# Side-chain swaps in a minibinder against a thioesterase domain-containing protein

Target, from Candidatus Yanofskybacteria: MNERIDQLRQRFDTEPLVIFMDIKLEKIGKGYAVLTALIRPEFLIAGKRIVQGGVIDVIADFAGVYAAMSTIPVSEEEFHTPAQTLTTHFLRPISGDEHLIRAVALVSDETRGHVIVNVDTYTAAEFAPHVNSNKKASTRICFSKPRKR

Starting binder, 74 residues: SKFIKELIAAILAGEYPDFLEYLVQQTQRRMEDTGNDDPEEAAREVIEEMFGDDIDEEELEAMMEAVLEKMRNQ

Predicted structure:
Amino acid sequence: MNERIDQLRQRFDTEPLVIFMDIKLEKIGKGYAVLTALIRPEFLIAGKRIVQGGVIDVIADFAGVYAAMSTIPVSEEEFHTPAQTLTTHFLRPISGDEHLIRAVALVSDETRGHVIVNVDTYTAAEFAPHVNSNKKASTRICFSKPRKR
Amino acid sequence: SKFIKELIAAILAGEYPDFLEYLVQQTQRRMEDTGNDDPEEAAREVIEEMFGDDIDEEELEAMMEAVLEKMRNQ
């Protein structure tokens, strides 16, 4: 049993913004996390049936930080660090008629000072990651590690 | 889950090359940390630790080969 992963699962359910948005942790492993959220009227751009980019970014940020935290050995103190940078390319709009947002976070690099995570955002109805037309957004996140030594 | 199986297939299809590079890094670190000179064994351990029961033997061997190929091209 991976103690870090179990700690992160328990912690995820206590995050106030996760609870407020009803974001679910579908899967987490070392170096990756998958989050889902049901699409709600509150996520839509006023006067349009399109999900706000900021909602996509919040979900991607949570997916990214949990993927990054999952790489910390149990022997080290858990770190909480906000994204140093977050860059999203909004490739296709997410329609308000769709049901679910799914964010797939995979760590892409780890240095002494940083963890880099790529997060791709999909909808549940058409999850086929090998088909580029199904990807709605691509986010790259750089997380700072706590300073030491 | 069916989603994780599709994710593994996408990784094997080359859709996430940066993640494969991360697996290479983790394999090299494991070899250094354990003194294990067998990259194949180290890659297997890294991938099994990440995916657990969600990856079958065929998928595991394919992902190991992808990692080892990237290591040979460094």

The target site spans strands carrying Y32, V34, V104, L106 and V107, bordered by charged residues such as K27, K30 and E110. Binder helix 1 lies against target V34, V104 and F127, helix 2 against L106 through E110, and helix 3 against K30 and Y32.

All structures and binding changes here come from computation, and none has been checked by experiment. Each variant is made from and compared with the reference, the best design up to that point.

## A10L/F19I

The interface after A10L/F19I is predicted to be less stable. In the reference, A10 of binder helix 1 rests on target P129, and F19 of helix 2 on target L106. The variant cannot be placed reliably, so its contacts are unknown. Either added bulk at 10 or loss of the flat ring at 19 could be responsible.

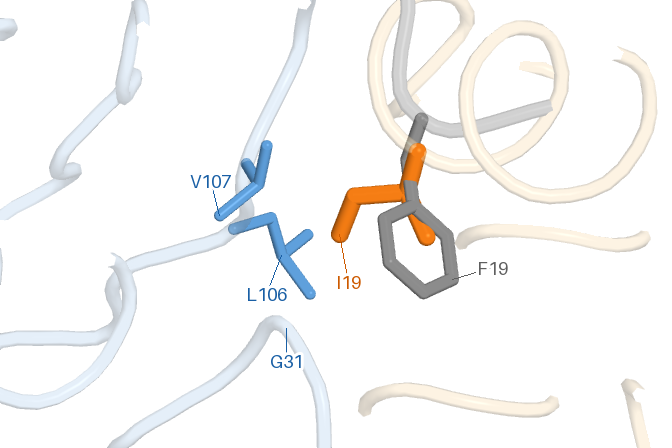
F19I near target G31, L106 and V107, overlaid on the earlier pose, with the old side chain gray, the new one orange and target residues blue. Only one of the repeated predictions is pictured each time, with dashes for its possible hydrogen bonds; some don't hold up in repeat predictions, and the text doesn't count them.

## F3M/L7Y

F3M/L7Y is expected to weaken the complex. In helix 1, binder F3 lies against target V34, R102, V104 and F127, while L7 only grazes V104, L106 and F127. No dependable binding geometry emerges for the variant. Methionine may cover this surface less well than a ring, or tyrosine may crowd it.

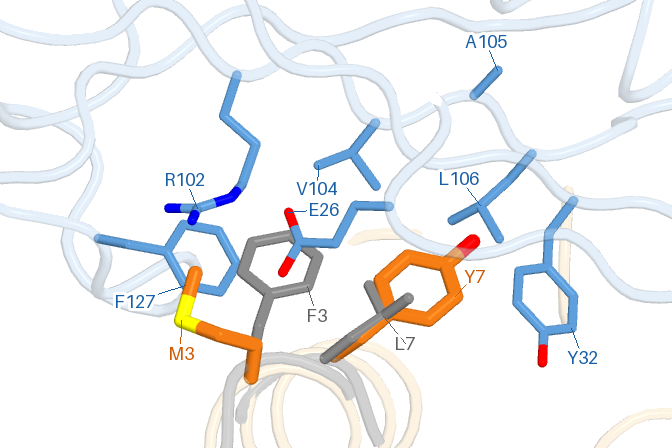
F3M/L7Y overlaid on the earlier pose, near target R102, V104, L106 and F127.

## D54E

With D54E, the binder is predicted to bind about as well as before. Binder loop residue D54 forms a salt bridge with target K27. The longer glutamate keeps that bridge and also packs against the lysine, without evident benefit. The starting design remains the reference.

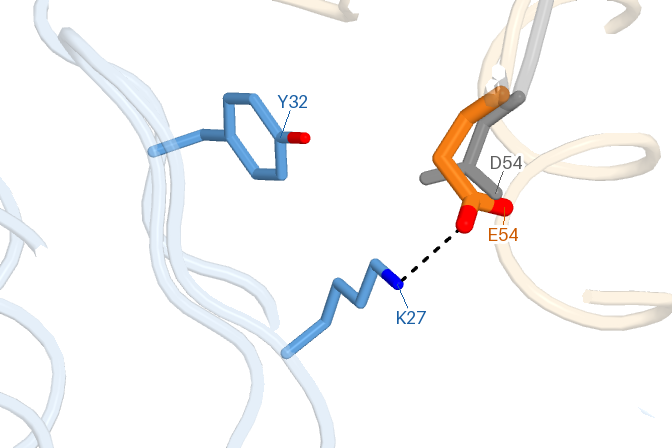
D54E beside target K27 and Y32.

## E6W

The modelled interface after E6W is about as stable as before. Glutamate and tryptophan at this helix 1 position both lean on target F127, so the large ring finds no new partner. Binder Y16 gains a hydrogen bond to target D120, but the swap is not kept.

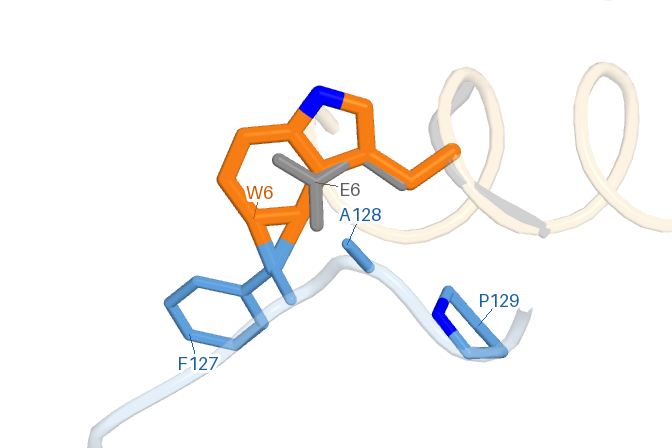
E6W beside target F127, A128 and P129.

## Y22W

Y22W is expected to strengthen the complex. In helix 2, binder Y22 packs against target V107 and S108. Tryptophan keeps V107, reaches K30, G31 and T71, and donates a hydrogen bond to E110. Elsewhere, binder L7 and I11 gain packing and Q26 bonds to target E110, while Y16, D18 and Q25 lose hydrogen bonds.

The broader ring plausibly fills this part of the site well enough to outweigh those losses. This variant becomes the reference.

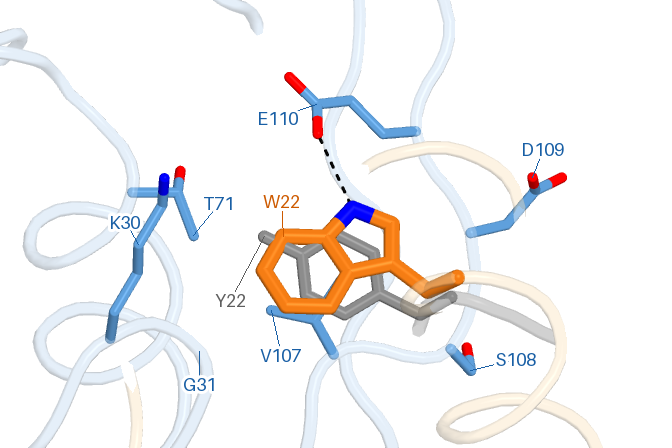
Y22W among target K30, G31, T71, V107 and E110.

## F3M/A13F

The F3M/A13F binder is predicted to bind less well. In helix 1, F3 now contacts target E26, V34 and F127, and A13 just brushes target H130. The variant's placement is uncertain. This second setback involving F3M suggests that the ring matters, although the accompanying swap could be the cause each time.

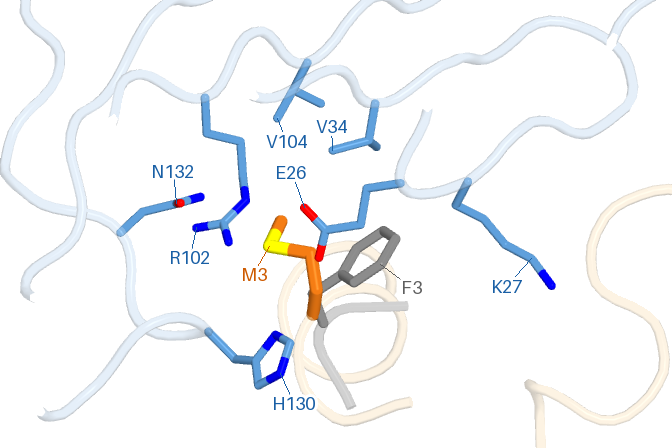
F3M near target E26, V34, R102 and V104.

## L7Y/Q26H

The interface after L7Y/Q26H is predicted to be much less stable. Binder L7 sits against target Y32, L106 and F127, and Q26 in helix 2 hydrogen-bonds to target E110. The model leaves the variant's position unresolved. Tyrosine may be too large for the leucine's space, or histidine may miss the glutamine's bond.

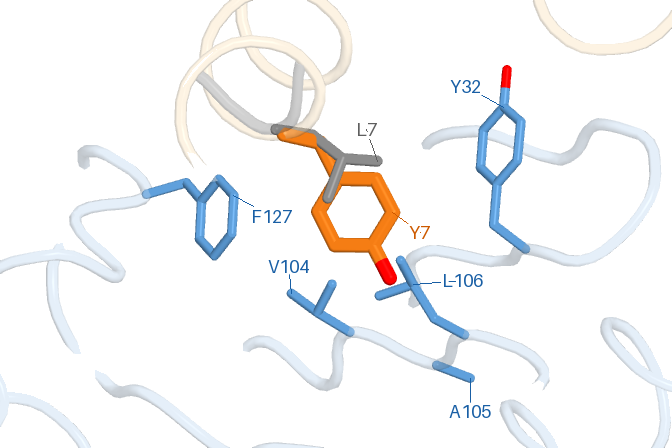
L7Y overlaid on the earlier pose, near target Y32, V104, L106 and F127.

## K2E/M50A

K2E/M50A is expected to strengthen the complex. Position 2 in helix 1 has no persistent target contact with either charge. In helix 3, M50 packs against target K30, whereas alanine only skims G29, K30 and Y32. Binder E49 now packs on K30, L7 meets target V104, and Y16 recovers its bond to target Y122, while E6 and I11 lose packing.

A smaller residue at 50 may let helix 3 settle against the target, but the charge reversal at 2 could also contribute. Both swaps enter the reference.

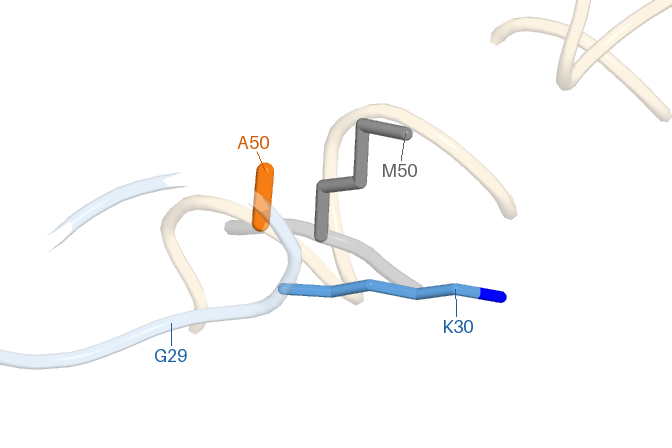
M50A beside target G29 and K30.

## W22F/A50Y

With W22F/A50Y, predicted binding is far poorer. Binder F22 lies along target V107, S108 and D109, giving up the tryptophan's contacts with K30, G31 and T71 and its bond to E110. Y50 presses on target K30, and binder Q26 also loses its bond to E110. The shifted ring and the bulk at 50 are both plausible causes.

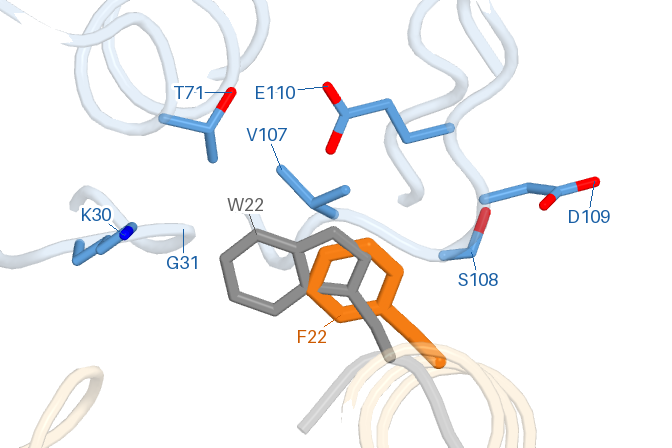
W22F near target K30, G31, T71 and V107 through E110.

## W22Y

The modelled interface after W22Y is about as stable as before. Tyrosine retains target G31, T71 and V107, though not K30 or the bond to E110, which suggests that this bond is dispensable.

Unlike the starting Y22, this tyrosine occupies much of the tryptophan's site. The advantage of tryptophan therefore seems to depend on the rest of the binder. The reference keeps W22.

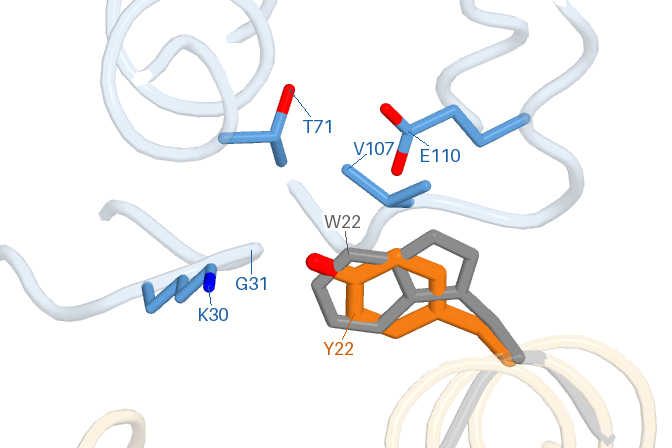
W22Y among target K30, G31, T71, V107 and E110.

## W22L

W22L is expected to weaken the complex greatly, and the variant has no well-defined position on the target. Leucine is hydrophobic, but probably lacks the reach and flat face with which tryptophan or tyrosine spans target G31, T71 and V107.

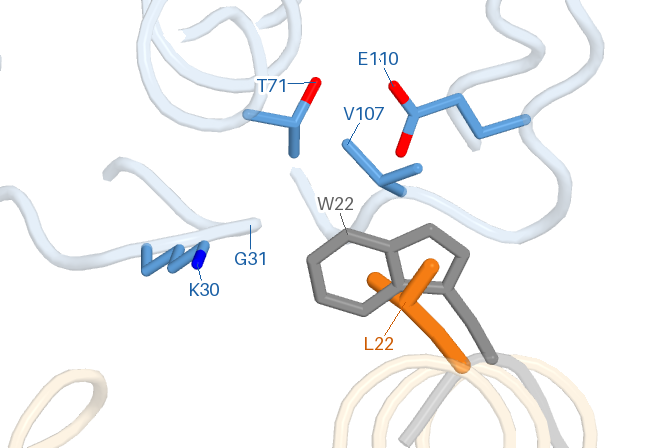
W22L near target K30, G31, T71, V107 and E110.

## F51W

The F51W binder is predicted to bind less well. Both rings at this helix 3 position pack against target Y32. With tryptophan, binder D54 gains a hydrogen bond to Y32, but L7 loses contact with it. The larger ring may disturb the fit around this tyrosine without reaching any new partner.

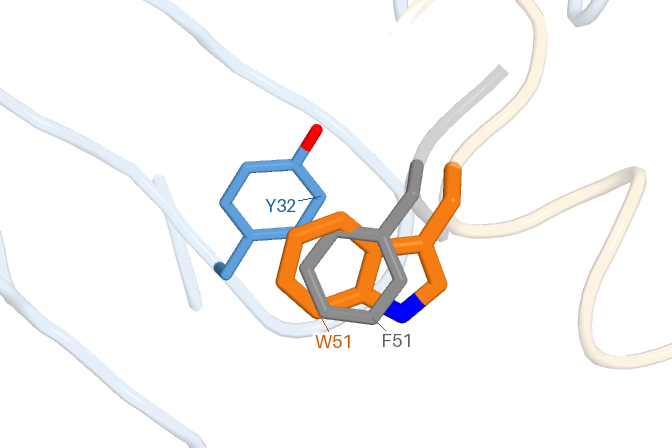
F51W beside target Y32.

## E49L

The interface after E49L is predicted to be much less stable. E49 in helix 3 holds target K30 through a salt bridge, packing and a backbone-to-backbone hydrogen bond. The variant cannot be docked with any certainty. Leucine cannot pair with the lysine's charge, which is the likely reason for the loss.

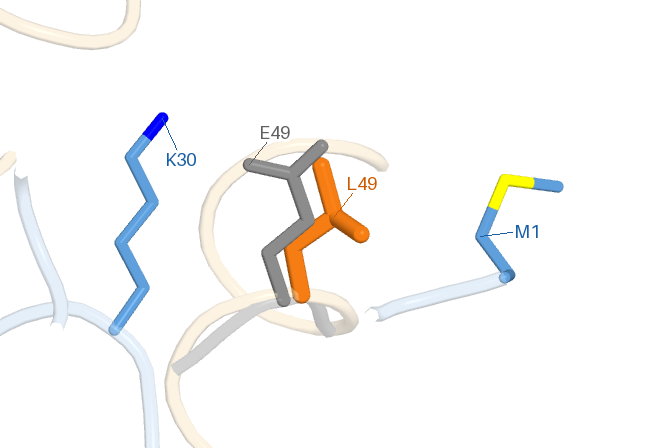
E49L overlaid on the earlier pose, near target M1 and K30.

## A10E

A10E is expected to strengthen the complex greatly. Binder A10 has no lasting target contact in the reference, and glutamate only grazes target Y122, so direct contact explains little.

The larger changes lie at the start of helix 1. Binder E2 now packs on target V131, and F3 gains packing and a backbone hydrogen bond with target H130, while L7 leaves Y32. The swap may favor an arrangement in which the helix engages this target loop. The variant becomes the reference.

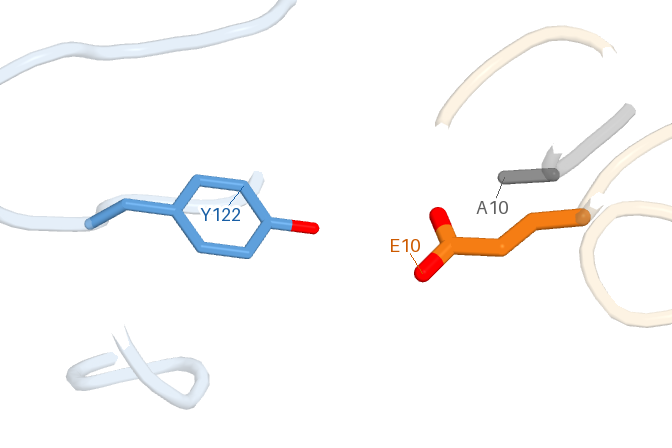
A10E beside target Y122.

## A50K

With A50K, predicted binding is far poorer. Where alanine makes only light contact, lysine packs against target K30 and forms a backbone hydrogen bond with it. However, binder E2 and F3 lose their new contacts with target V131 and H130. Bulk and a positive charge beside K30 may shift the binder, at a cost to helix 1.

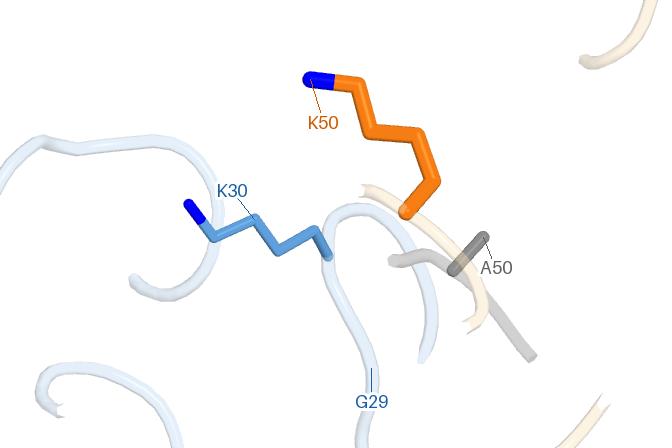
A50K beside target G29 and K30.

## D54E

The interface after D54E on the current reference is predicted to be less stable. Aspartate and glutamate both pack against target K27 and form a salt bridge with it, so the contacts do not explain the difference. The same swap was neutral in the starting design, and D54 is retained.

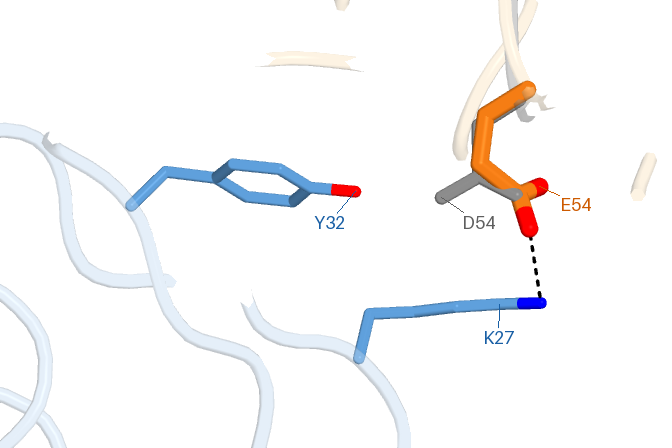
D54E beside target K27 and Y32.

## The best design

The best design carries K2E/A10E/Y22W/M50A. It is predicted to bind far better than the starting binder, with a confidently modelled interface.

Final sequence: SEFIKELIAEILAGEYPDFLEWLVQQTQRRMEDTGNDDPEEAAREVIEEAFGDDIDEEELEAMMEAVLEKMRNQ

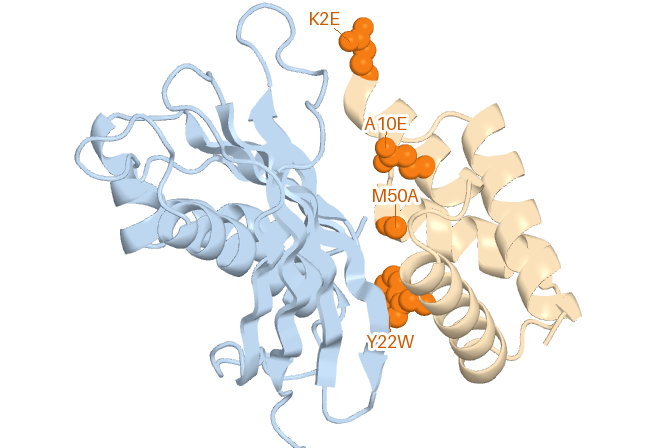
The final complex, with the target pale blue, the binder pale orange and side chains that differ from the start as orange spheres.

## What the predictions favor

On helix 2, the predictions favor tryptophan at binder position 22, spanning target K30, G31, T71 and V107. Tyrosine can match it in a suitable background, whereas leucine is strongly disfavored. Binder Y16 and F19 cover target L106, and R29 pairs with target E110.

Around helix 3, they favor acidic residues facing the target's lysines: E49 for K30 and D54, rather than glutamate, for K27. Phenylalanine at 51 suits target Y32 better than tryptophan. Position 50 appears best kept small and free of positive charge, although lysine is the only replacement for alanine tested alone.

On helix 1, they favor glutamate at 10, whose benefit seems indirect and accompanies the contact of binder E2 and F3 with target V131 and H130. F3 also covers target V34 and R102, and L7 rests on V104. Keeping F3, L7 and F19 is the cautious choice, since their replacements fared poorly, though only in paired swaps. Extra bulk that reaches no new target surface, as at 6 and 51, brings no predicted gain.